A minibinder for Pseudomonas aeruginosa FMN-dependent NAD(P)H:quinone oxidoreductase 1

The starting design is a helical minibinder of 77 residues that lays its first and fourth helices against a helix and a neighbouring loop of the target, FMN-dependent NAD(P)H:quinone oxidoreductase 1 from Pseudomonas aeruginosa. All structures and binding outcomes here are computed, not measured.

Target sequence: MSRILAVHASPRGERSQSRRLAEVFLAAYREAHPQARVARREVGRVPLPAVTEAFVAAAFHPQPEQRSLAMQADLALSDQLVGELFDSDLLVISTPMYNFSVPSGLKAWIDQIVRLGVTFDFVLDNGVAQYRPLLRGKRALIVTSRGGHGFGPGGENQAMNHADPWLRTALGFIGIDEVTVVAAEGEESGGRSFEDSCDEAEQRLLALARSA

Starting design: SRLLQDFFSALLDNGGVDPEEFLDENFGDASPEVLDLAREQFAKVAGKSLAERVALVREFAEYLDEHPDLADWFASN

Predicted complex (target, then binder):
Amino acid sequence: MSRILAVHASPRGERSQSRRLAEVFLAAYREAHPQARVARREVGRVPLPAVTEAFVAAAFHPQPEQRSLAMQADLALSDQLVGELFDSDLLVISTPMYNFSVPSGLKAWIDQIVRLGVTFDFVLDNGVAQYRPLLRGKRALIVTSRGGHGFGPGGENQAMNHADPWLRTALGFIGIDEVTVVAAEGEESGGRSFEDSCDEAEQRLLALARSA
Amino acid sequence: SRLLQDFFSALLDNGGVDPEEFLDENFGDASPEVLDLAREQFAKVAGKSLAERVALVREFAEYLDEHPDLADWFASN
């Protein structure tokens, strides 16, 4: 049985193109796989708290079994978010590109799920620190919308894109390195160019849902 | 403790957890005092934003630090 975690990063509701496109994929996927389960996590419309000094102290405590009750409380949301991720086989992230990066809510979600001893580990090998991913058997689909154009591979603005490339890096760090990106560009301009980009993205998403 | 972690998670889960169903499934050995305390925490978080719930969970943990017999009960379960 396929288990999907859909993380929606846009602060917008009905007007979010990345959310709309991700929901097109989800509907088609469930049609093709009727037993699939979808959990949804809002990180744009439901603000996550910022990482605090207390959170860092708790998360990096050298002996996790000796965390105080206050430290356990400081990690409770992170533990819940990590649990949602552990319970999924496919992670679907919908996000606009904001200021060449991801919205702050999605960054906060990443900060909450990158956990020492849970999603990555730290080992010394001949005195040199090595990071080791801990997640296994998970895939990701990033559905992203961009105001401009040319931000994808080979595009004239590729070097300015720090949204989905950054997400690929963060997900790979915790062990999710099978990542597919589907993008729609040109939302600021609108018109036929944007409509064509959305139509192309939809067709790719429908094909992915059928082949999954 | 696993019960305490599950309880914190339930308090953070806005609208997804029925408090009485959770208590029936997980607090079976609890005294009436512990059950009333747990119900009070669910009542405090009802209708609150996620940020407010996080703060209330931290506040409850501080309360348990001041009440060792209650903290011990959670640790034992």

From the binder's first helix, Phe8 and Leu12 cover target Gln72, Ala73, Ala76 and Leu77, while Ser9 hydrogen-bonds to target Gln80. Along its fourth helix, Leu50 meets target Val46 and Leu77, Val54 rests on the same leucine, Val57 sits on target Ala73, and Arg58 forms a salt bridge with target Asp74. Binder Ala61, Leu64 and Asp65 gather around target Leu69. Each variant edits the best binder so far, the parent, and is compared with it.

1. Asp13 to Ser, together with Trp73 to Tyr, has a neutral predicted effect. In the loop after the first helix, the aspartate only grazes target Gln80, whereas the serine hydrogen-bonds to it. Neither aromatic residue at binder position 73, in the fifth helix, keeps a contact with the target. The new bond brings the pair no evident benefit, and the parent stays.

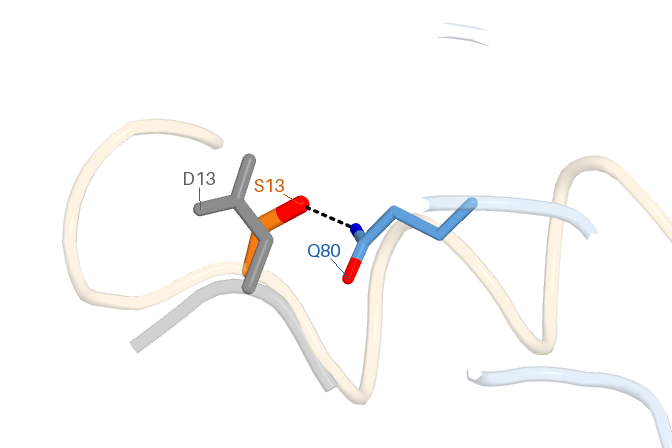
Asp13 to Ser beside target Gln80, with the old side chain in gray, the new one in orange and the target in blue. These views use one predicted model apiece and draw its polar contacts as dashes; only those that persist from model to model count as bonds in the text.

2. With Ser9 to Phe and Val54 to Arg, the variant underperforms badly in silico and is dropped. Phe9 trades the serine's hydrogen bonds for packing against target Ala76, Asp79 and Gln80. Arg54 gives up target Leu77 to lie against target Pro49 and hydrogen-bond to the backbone of target Ala50. Binder Leu50 and Asp65 also lose their respective contacts with target Val46 and Leu69. The added bulk may shift how the binder sits, but neither edit can be blamed alone.

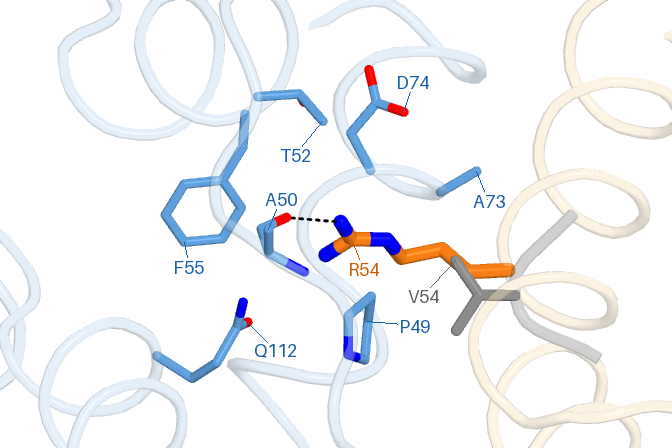
Val54 to Arg, with target Pro49, Ala50, Thr52, Phe55, Ala73, Asp74 and Gln112.

3. Ala51 to Gln and Ala75 to Val together have a positive predicted effect. Neither alanine engages the target consistently. Gln51 now brushes the target loop at Pro47, Leu48 and Pro49, and Val75, in the fifth helix, just reaches target Leu69, although binder Val54 slips off target Leu77. A wider footprint may explain the gain, which cannot be divided between the edits. Both are carried forward.

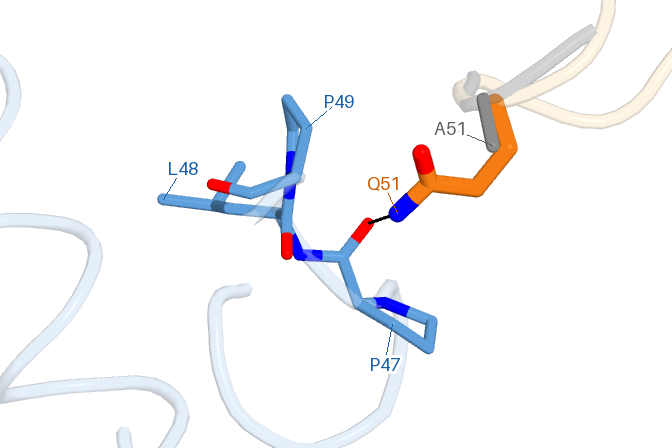
Ala51 to Gln, with target Pro47, Leu48 and Pro49.

4. Gln51 to Ile slightly outperforms the parent in silico. The glutamine's glancing contact becomes real packing against target Pro47, Leu48 and Pro49, and binder Val54 regains target Leu77. A branched hydrocarbon probably suits this largely nonpolar loop better than an amide does. Ile51 is kept.

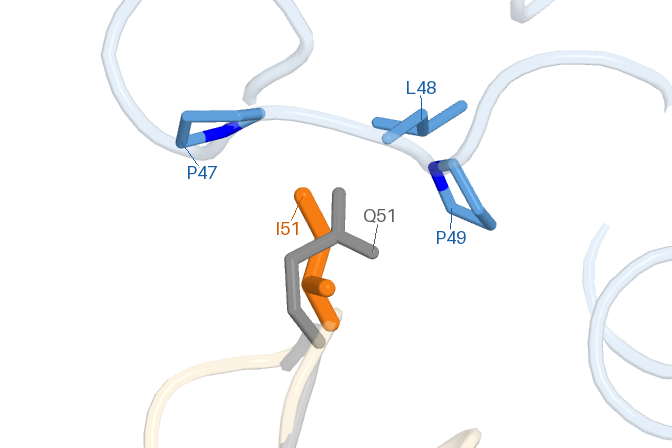
Gln51 to Ile, with target Pro47, Leu48 and Pro49.

5. Asp13 to Ser, this time alone, leaves the prediction essentially unchanged. The serine again turns a marginal contact with target Gln80 into a hydrogen bond, and binder Val75 settles onto target Leu69. A bond at the edge of an interface competes with water, which may be why it adds so little. The edit is not kept.

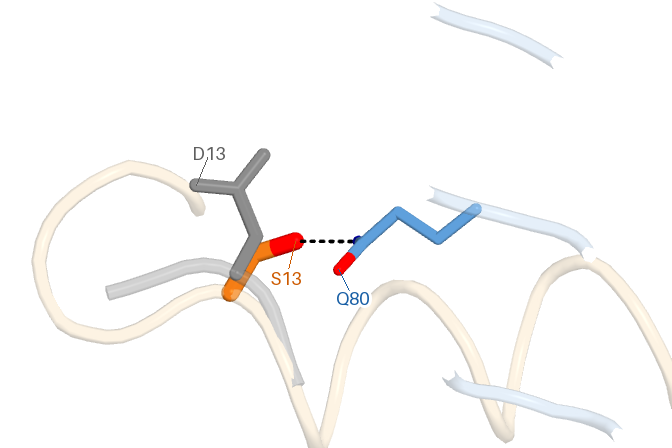
Asp13 to Ser, with target Gln80.

6. For Ser9 to Thr, the predicted effect is neutral. The threonine rests against target Gln80 without the serine's hydrogen bonds. Either those bonds are worth little or the new packing makes up for them. The parent retains Ser9.

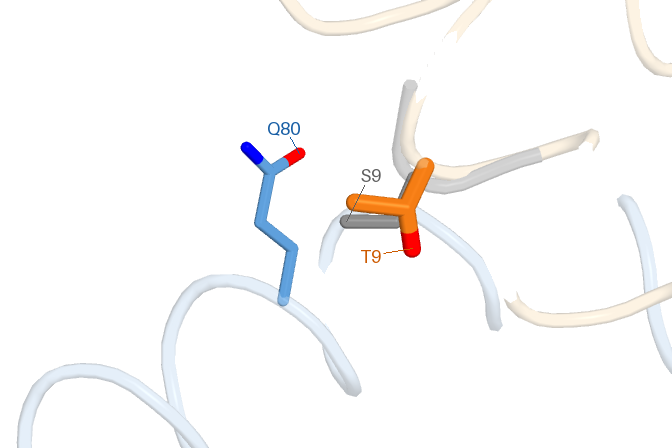
Ser9 to Thr, with target Gln80.

7. Arg58 to Leu has a strongly negative predicted effect. The arginine lies along target Ala70 and Asp74 and pairs with the aspartate's charge. Leucine still finds packing, against target Ala73 and Asp74, but cannot form the salt bridge. Covering a carboxylate while removing its partner is the likely cost, and Arg58 stays.

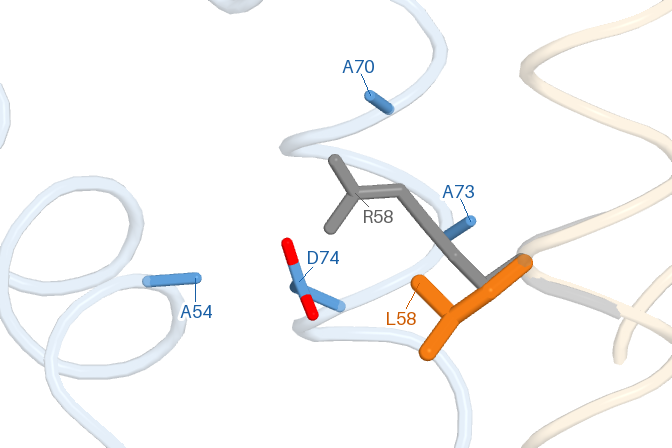
Arg58 to Leu, with target Ala54, Ala70, Ala73 and Asp74.

8. Val57 to Ala underperforms in silico and is discarded. Valine fits against target Ala73, which alanine scarcely reaches. Binder Ala61 picks up target Ala70 as Arg58 loses it, and Ser9 loses its hydrogen bonds to target Gln80. A target alanine protrudes so little that the binder probably has to supply the bulk here to stay properly seated.

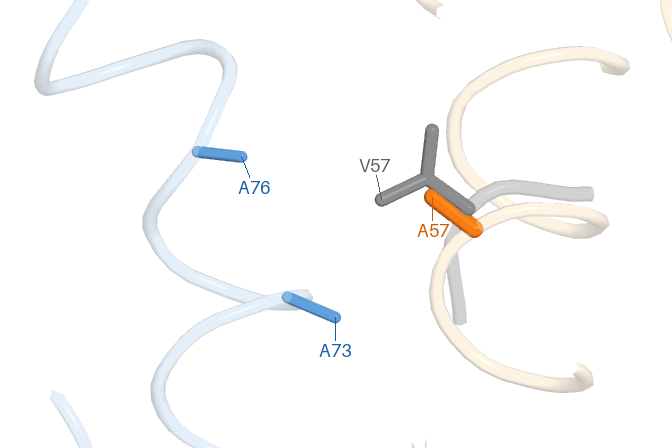
Val57 to Ala, with target Ala73 and Ala76.

9. Leu50 to Met runs level with the parent in silico. Leucine touches target Val46, Leu48 and Leu77, and methionine holds only the last of these, while binder Val54 gains target Pro49. The position seems to allow some freedom in hydrophobic shape. Leu50 remains.

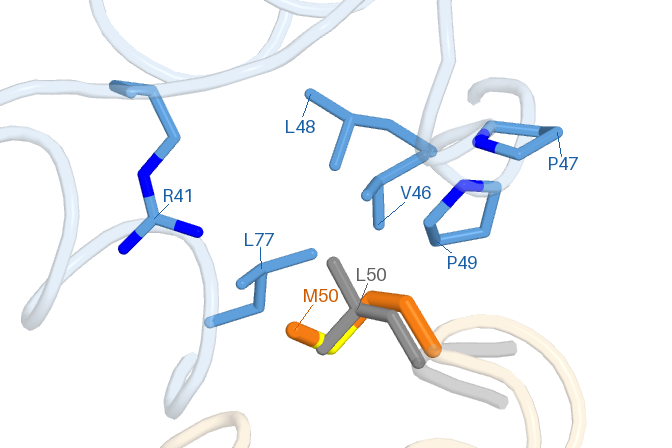
Leu50 to Met, with target Arg41, Val46, Pro47, Leu48, Pro49 and Leu77.

10. Phe8 to Leu makes no appreciable predicted difference. Leucine loses the ring's contact with target Gln72 but still covers target Ala73 and Ala76, suggesting that nonpolar cover of the alanines matters more than aromaticity. The parent keeps Phe8.

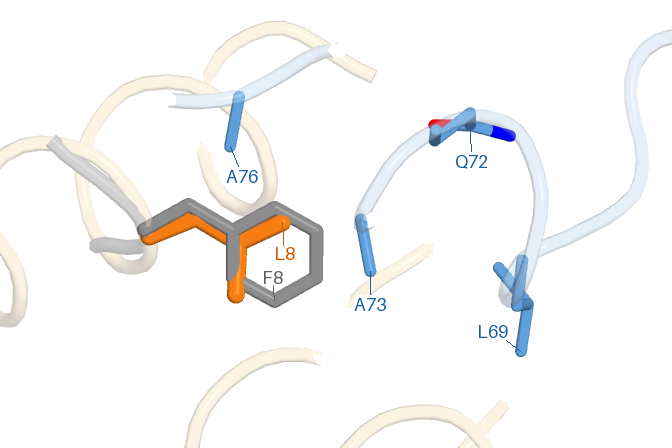
Phe8 to Leu, with target Leu69, Gln72, Ala73 and Ala76.

11. The predicted effect of Ile51 to Ala is negative. Packing against target Pro47, Leu48 and Pro49 disappears, and nothing replaces it. With Val75 still present, this isolates position 51 and supports the idea that reaching the target loop is useful in itself. Ile51 stays.

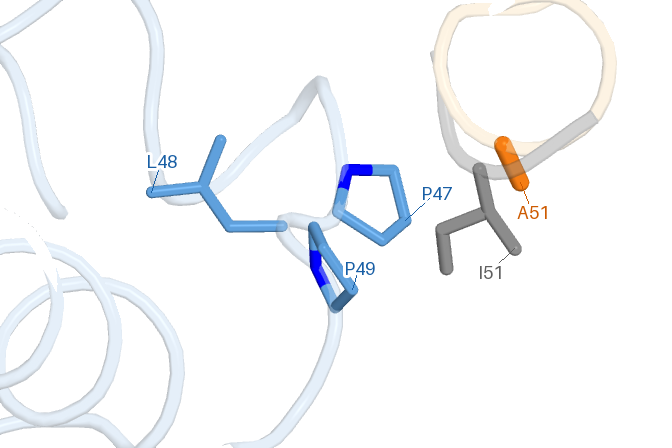
Ile51 to Ala, with target Pro47, Leu48 and Pro49.

12. Combining Asp13 to Ser with Ala61 to Gly gives a variant that outperforms the parent in silico. Ser13 makes its familiar hydrogen bond to target Gln80. Where Ala61 presses on target Leu69, glycine only skims target Leu69, Ala70 and Ala73. A turn further along, binder Asp65 gains hydrogen bonds to the backbone of target Leu69 and Ala70, and elsewhere Val54 adds target Pro49. Since Ser13 alone is neutral in this same parent, the glycine probably makes the difference, perhaps by letting the helices approach more closely. Both edits are carried forward.

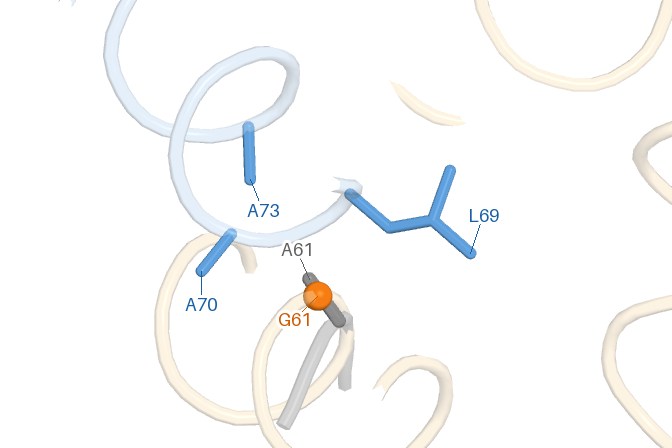
Ala61 to Gly, with target Leu69, Ala70 and Ala73.

13. Glu62 to Tyr underperforms the parent in silico. The ring lies against target Ala70, which the glutamate only grazes, while binder Ser13 loses its hydrogen bond to target Gln80. That bond seems to count for little in earlier variants, so the contacts do not readily explain the decline. Glu62 is retained.

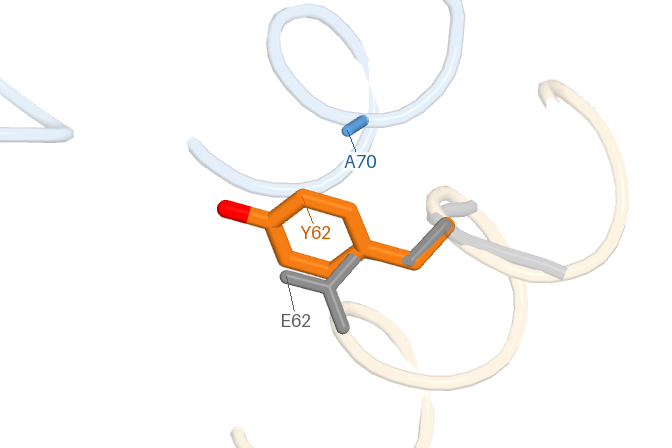
Glu62 to Tyr, with target Ala70.

14. For Asp65 to Tyr, the predicted effect is large and negative. The aspartate nestles against target Ser68 and Leu69 and bonds to the backbone of target Leu69 and Ala70. Tyrosine manages only a faint contact with target Ser68, and binder Ser9 and Ser13 both lose hydrogen bonding to target Gln80. A short carboxylate suits the free backbone amides at the start of a helix, a role the bulky ring presumably cannot fill. Asp65 stays.

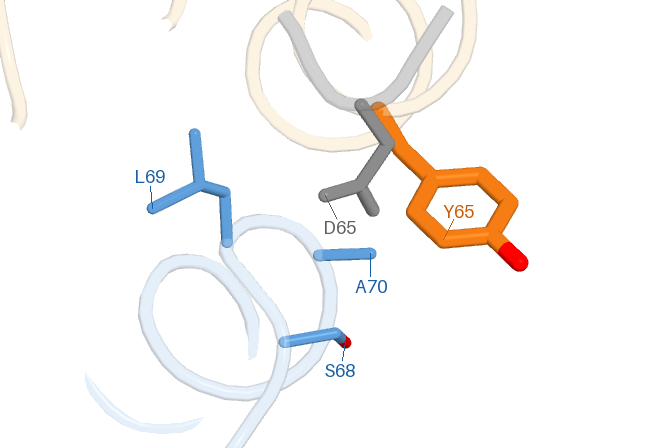
Asp65 to Tyr, with target Ser68, Leu69 and Ala70.

15. Gly61 to Val underperforms severely in silico and is not kept. The binder can no longer be placed reliably on the target, so there are no new contacts to interpret. Glycine lies close to target Leu69, Ala70 and Ala73, and a branched side chain plausibly wedges the helices apart. That would fit the predicted order at this position: glycine, then alanine, then valine.

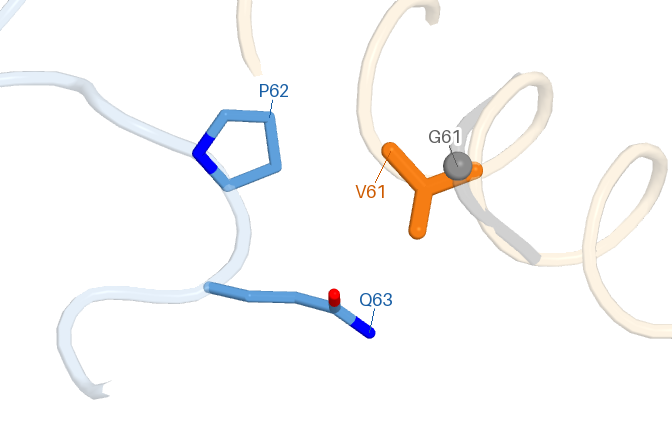
Gly61 to Val, with the old binder laid onto the new pose and target Pro62 and Gln63 drawn.

The best design overall is variant 12, which carries Asp13 to Ser, Ala51 to Ile, Ala61 to Gly and Ala75 to Val. It far outperforms the starting design in silico, and its interface is predicted with confidence.

Final design: SRLLQDFFSALLSNGGVDPEEFLDENFGDASPEVLDLAREQFAKVAGKSLIERVALVREFGEYLDEHPDLADWFVSN

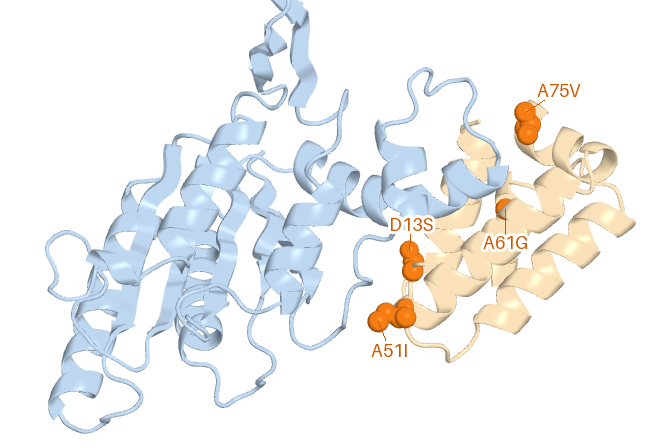
The final complex, with the target in pale blue, the binder in pale orange and the side chains that differ from the start as orange spheres.

Against this target, the predictions favor a binder whose fourth helix fits closely and carries well-placed polar anchors: arginine at position 58 for target Asp74, and aspartate at 65 for the backbone of target Leu69 and Ala70. Between them, glycine does best at 61. They also favor nonpolar side chains large enough to reach the surface, with valine at 57 over target Ala73 and isoleucine at 51 on the target loop from Pro47 to Pro49.

Binder positions 8, 12, 50, 54, 64 and 75 complete the modelled hydrophobic face, where leucine at 8 and methionine at 50 are tolerated. Hydrogen bonds from binder positions 9 and 13 to target Gln80 appear less decisive. The predictions argue against replacing the charged side chains at binder 58 or 65 with leucine or tyrosine respectively, trimming 51 or 57 to alanine, adding bulk at 61 or 62, and introducing Phe9 and Arg54 together.